Biochemist: The target is a Pseudomonas ribosomal subunit interface protein: MQVLVNSDNHIDTSSSQASGIREHVQHKLQRFEDHLTRIELHLSDENGHKGGQDKRCQIEARPKGRDPVSVSHQAETLNQAIEGAMDKLGTVLERAVARTRVH

The starting nanobody, numbered sequentially along its chain, is: QVQLVESGGGLVQAGGSLRLSCAASERIDNFFAMGWFRQAPGKEREFVAAIDWSGGSTDYADSVKGRFTISRDNNKNTISLQMNSLKPEDTAVYYCAAKWSNLSSLRGGKADHWGQGTQVTVSS

Where is the site?

Structural biologist: On two helical stretches of the target, S16 to K28 and N79 to D87, plus loop residue T77. Every structure and outcome here is predicted, with no binding measurements behind it. Each mutant is compared with the template, the best design so far.

Biochemist: Take W53→Q in CDR2 with W100→Y in CDR3. What do the tryptophans touch?

Structural biologist: That is unclear, since the starting nanobody has no reliable placement. The mutant is predicted to bind far better and becomes the template. Q53 lies against the target's N79 and hydrogen-bonds to its backbone, while Y100 rests on the target's S16 and Q17. Smaller, more polar side chains may suit these polar surfaces, though either substitution could be responsible.

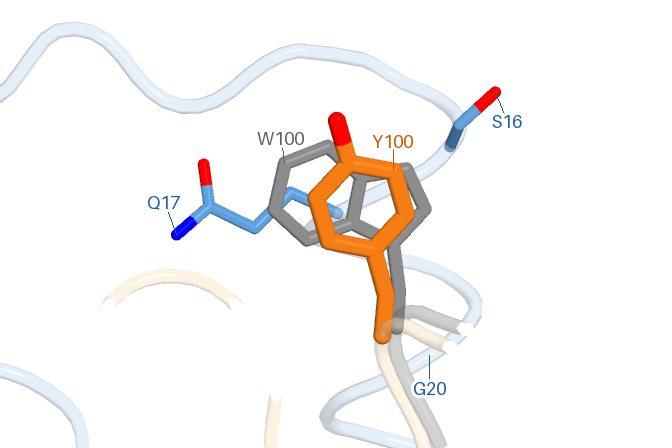
W100→Y beside S16, Q17 and G20, with the old side chain gray, the new one orange and target residues blue. Throughout, dashed lines are the polar contacts of just the one model drawn; the description keeps to bonds found in a majority of the models.

Biochemist: What about R27→H with D29→L in CDR1?

Structural biologist: R27 grazes the target's T77; D29 leans on it and makes a backbone hydrogen bond to the target's N79. This pair is predicted to bind far worse, with no dependable pose. Leucine may be too greasy for that polar edge, but the histidine could also contribute.

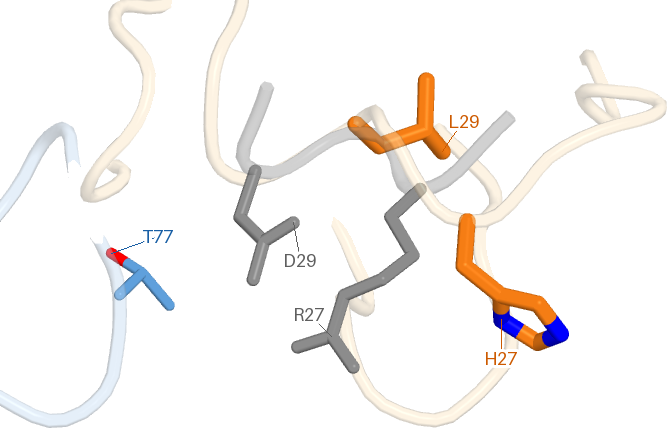
R27→H and D29→L near target T77, with the mutant overlaid on the template's pose.

Biochemist: And Q53→N with N102→Q?

Structural biologist: Q53 holds the target's N79, and N102 sits against its H27. The mutant is predicted to bind worse. Q102 keeps its contact, but N53 loses the hydrogen bond and only brushes N79, probably because it is one carbon shorter.

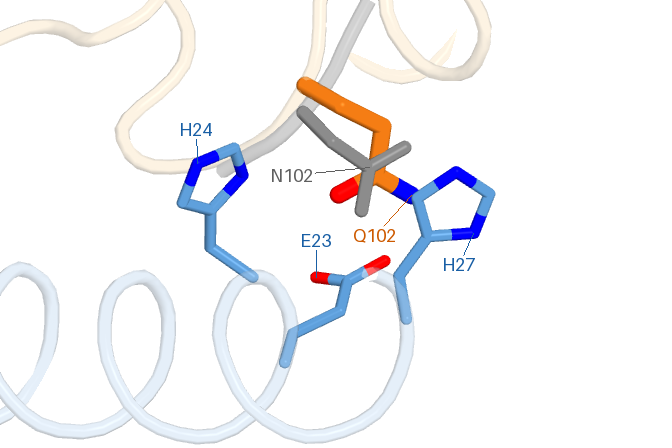
N102→Q near target E23, H24 and H27.

Biochemist: What happens with G55→R and K99→R?

Structural biologist: G55 has no consistent partner, and K99 just reaches the target's E23. Together the substitutions are predicted to bind better, and both enter the template. R55 forms salt bridges with the target's E83 and D87, despite its positive K28 nearby, and R99 pairs with E23. The binder's F31 gains a backbone hydrogen bond to N79, while Q53 stops packing there. Charge pairing plausibly helps, though neither arginine is isolated.

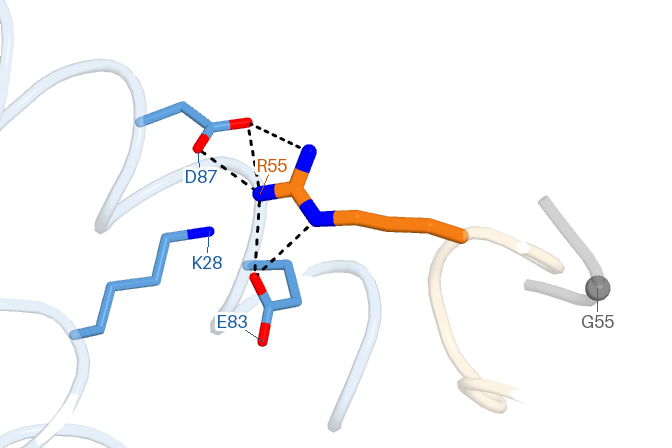
G55→R near target K28, E83 and D87, with the earlier binder overlaid on the new pose.

Biochemist: How do S105→N and D112→E fare?

Structural biologist: S105 skims the target's E23, and D112 touches nothing consistently. The mutant is predicted to bind worse. Yet N105 hydrogen-bonds to E23, E112 brushes the target's S16, and the binder's N102 gains a backbone hydrogen bond to target H24. The contacts don't explain the decline.

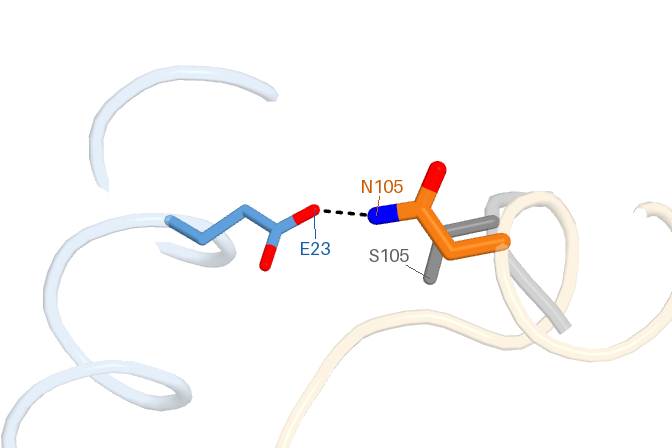
S105→N beside target E23.

Biochemist: Consider R55→K with N102→S.

Structural biologist: R55 bridges the target's E83 and D87, and N102 lies on its H27. This combination is predicted to bind worse. K55 loses both salt bridges yet stays near the target's positive K28, while S102 leaves H27 and merely grazes the target's H24. Lysine may not span two carboxylates as arginine's broad tip does, but either loss could matter.

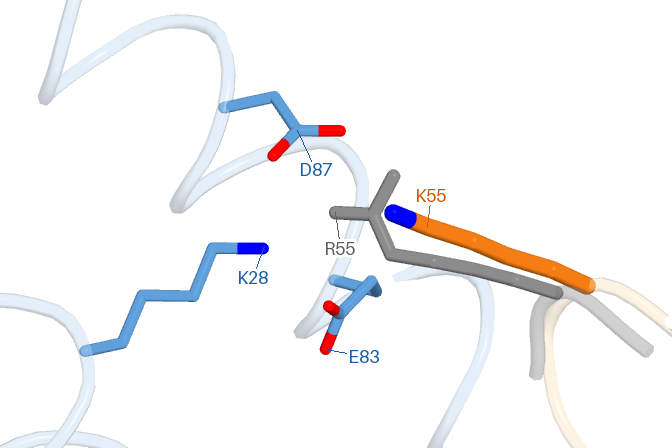
R55→K among target K28, E83 and D87.

Biochemist: What about Y100→W with N102→L?

Structural biologist: Y100 covers the target's S16 and Q17, and N102 meets its H27. The mutant is predicted to bind far worse and has no trustworthy placement. Tryptophan also occupies position 100 in the unplaced starting design, so I suspect its bulk, without excluding the leucine.

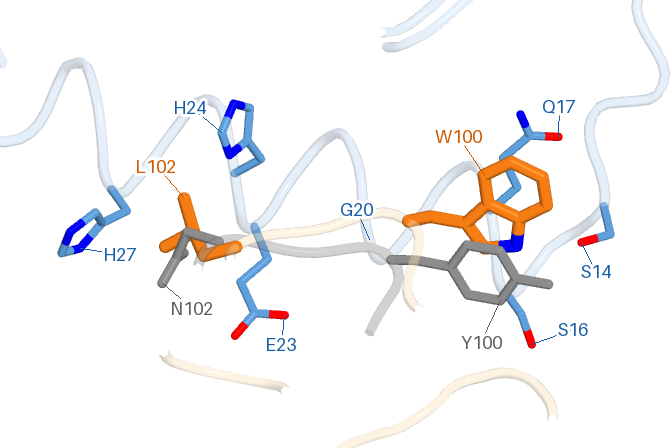
Y100→W and N102→L along the target stretch from S14 to H27.

Biochemist: And R99→N with S104→N?

Structural biologist: R99 pairs with the target's E23, and S104 lightly touches its H27. The mutant is predicted to bind about as well, and the template stays. N99 has no steady partner, while N104 still grazes H27. The binder's S101 gains a backbone hydrogen bond to target H24, and its F32 leaves target I21. The E23 salt bridge seems dispensable, or its loss is offset.

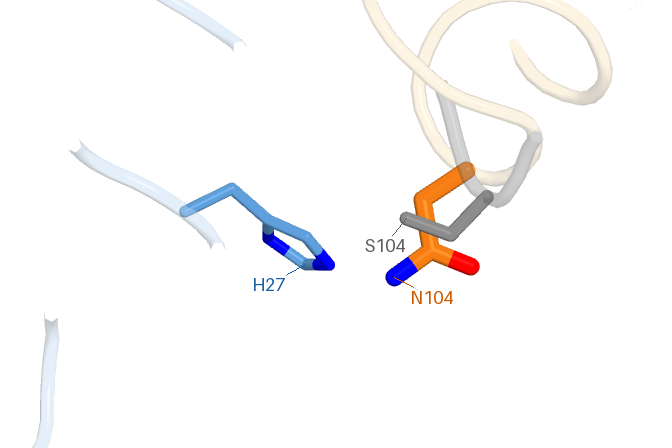
S104→N beside target H27.

Biochemist: What do F31→L and S101→G do?

Structural biologist: F31 hydrogen-bonds through its backbone to the target's N79, and S101 nestles against the target's G20 and E23. The pair is predicted to bind far worse, without a settled pose. Glycine could sacrifice close packing and loosen CDR3, while losing the ring might unsettle CDR1.

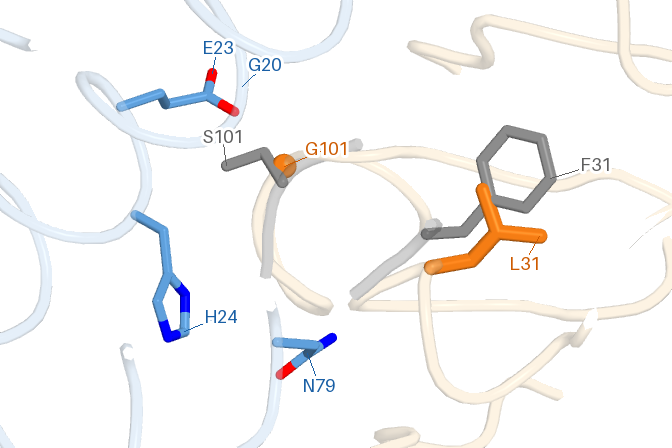
S101→G and F31→L with target G20, E23, H24 and N79.

Biochemist: How about F31→Y with R55→H?

Structural biologist: F31 has that backbone bond to the target's N79, and R55 its bridges to E83 and D87. Here the mutant is predicted to bind much the same, so neither substitution is kept. Y31 preserves the bond, and H55 packs against E83 without the salt bridges or the like charge near K28. Those changes may roughly cancel, so arginine does not look essential.

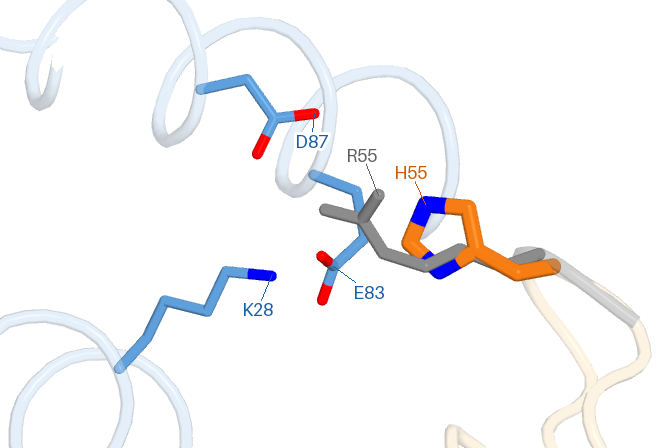
R55→H near target K28, E83 and D87.

Biochemist: And F31→N alone, at that same backbone contact with the target's N79?

Structural biologist: It is predicted to bind far worse, and no convincing pose remains. Asparagine has the same backbone groups, so the side chain evidently matters. Since tyrosine is tolerated, an aromatic ring may support the loop shape that presents the bond.

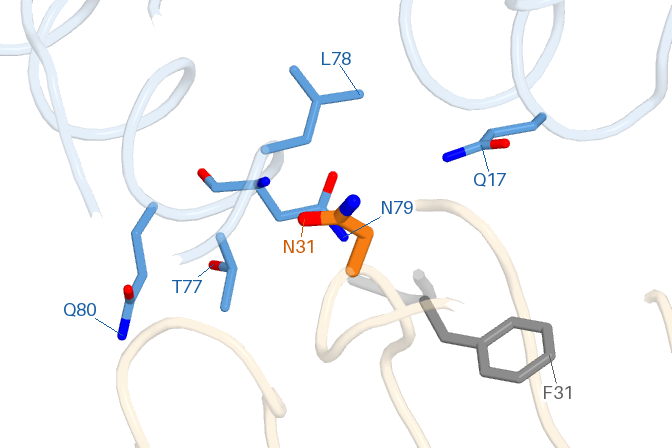
F31→N near target Q17 and T77 to Q80, with the mutant overlaid on the template's pose.

Biochemist: What of S54→G with Y100→H?

Structural biologist: S54 sits among the target's N79, Q80 and E83, and Y100 on its S16 and Q17. This mutant is predicted to bind far worse and cannot be placed reliably. Both side chains shrink, possibly weakening the hold on both helices at once.

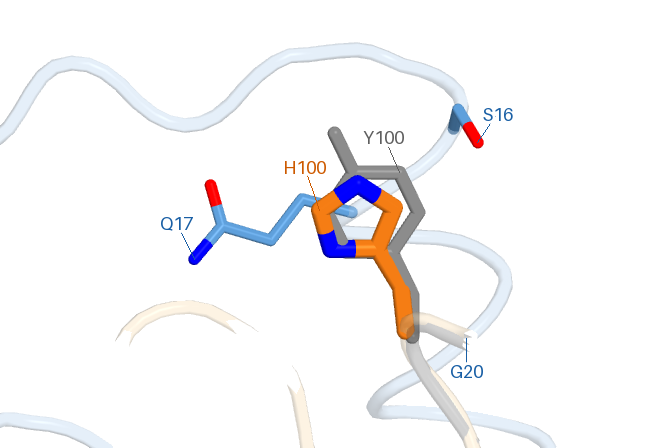
Y100→H beside target S16, Q17 and G20.

Biochemist: Suppose Y100→W comes with N102→T.

Structural biologist: The old residues rest on the target's S16 and Q17, and on its H27, respectively. The mutant is predicted to bind far worse, with its placement uncertain. Glutamine and serine at 102 both leave a pose intact, which points toward tryptophan, although branching at 102 could also hurt.

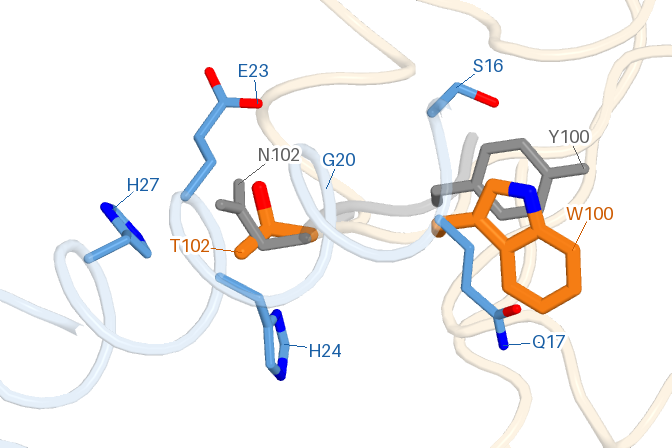
Y100→W and N102→T along the target helix from S16 to H27.

Biochemist: What does S101→I do by itself?

Structural biologist: S101 lies close against the target's G20 and E23. With isoleucine, the nanobody is predicted to bind far worse and loses any clear pose. G20 has no side chain, allowing a close approach that a bulky residue probably blocks. Serine may offer the fit that both isoleucine and glycine lack.

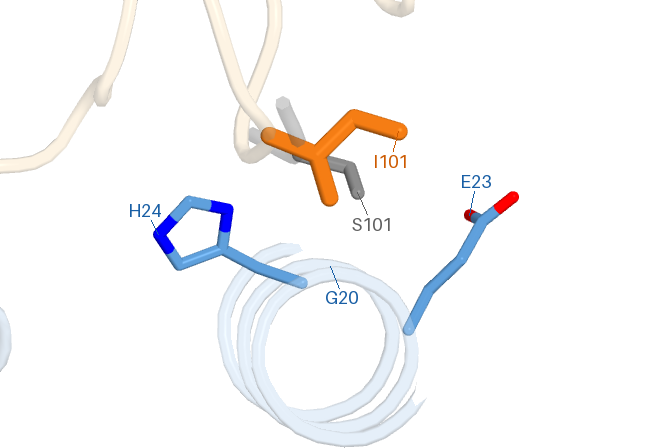
S101→I near target G20, E23 and H24.

Biochemist: And S54→V by itself?

Structural biologist: S54 contacts the target's N79, Q80 and E83. The valine mutant is predicted to bind better and becomes the template. V54 touches the same residues, so it probably fills the space more fully, against the carbon portions of their side chains. That also fits the result with glycine.

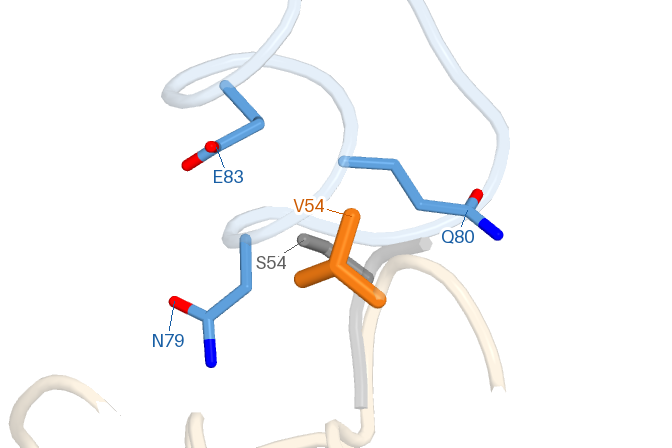
S54→V among target N79, Q80 and E83.

Biochemist: What happens with F31→P?

Structural biologist: F31 makes its backbone bond to the target's N79. Proline is predicted to bind worse. The bond survives, the binder's N30 gains packing on N79, and its S101 hydrogen-bonds to target E23. However, the binder's D29 loses its hold on both T77 and N79. Proline's rigidity may preserve part of the loop's shape while displacing that neighbor.

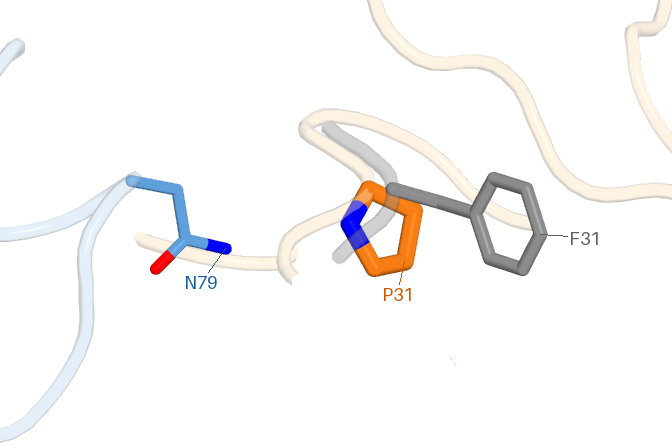
F31→P beside target N79.

Biochemist: And F32→W?

Structural biologist: F32 lies between the target's helices, against H24, N79 and I82. The mutant is predicted to bind about equally well and is not retained. W32 keeps those contacts and also reaches the target's E83, suggesting room for a larger ring but no clear reward.

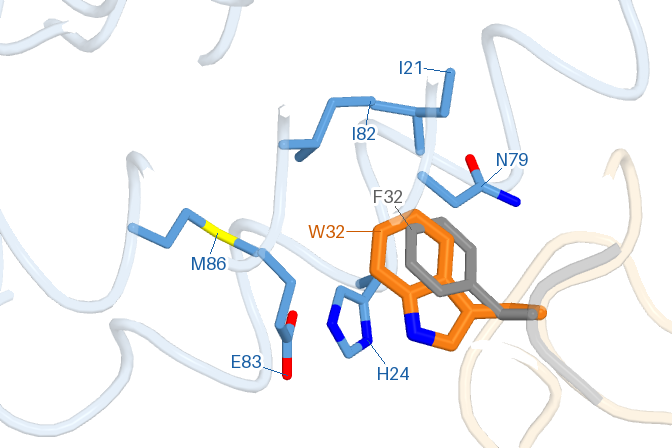
F32→W among target I21, H24, N79, I82, E83 and M86.

Biochemist: Which design comes out best overall?

Structural biologist: The template carrying W53→Q, S54→V, G55→R, K99→R and W100→Y. It has a confident modelled interface and is predicted to bind far better than the starting nanobody. Its sequence is: QVQLVESGGGLVQAGGSLRLSCAASERIDNFFAMGWFRQAPGKEREFVAAIDQVRGSTDYADSVKGRFTISRDNNKNTISLQMNSLKPEDTAVYYCAARYSNLSSLRGGKADHWGQGTQVTVSS

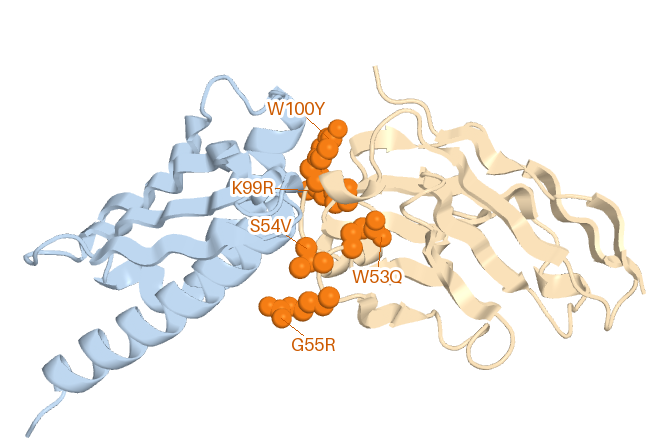
The final complex, with the target pale blue, the binder pale orange and side chains that differ from the start as orange spheres.

Biochemist: So what does this target want from a binder?

Structural biologist: The predictions favor gripping both helices. In CDR1, the binder's D29, N30 and F31 make backbone hydrogen bonds to the target's N79, apparently helped by an aromatic ring at 31. Another aromatic at 32 lies against the target's H24 and I82. CDR2 does best with glutamine at 53, valine at 54 against the target's N79, Q80 and E83, and arginine at 55 facing E83 and D87, though histidine there seems tolerated.

In CDR3, they favor tyrosine at 100 on the target's S16 and Q17, a small serine at 101 against its G20, and asparagine at 102 on its H27. The salt bridge from R99 to the target's E23 looks optional.

They argue most directly against bulk at 101 and asparagine or proline at 31. Paired substitutions also cast suspicion on tryptophan or histidine at 100, glycine at 54 or 101, lysine at 55, and leucine at 29 or 31. Close fit and loop shape appear to matter more here than simply adding polar contacts.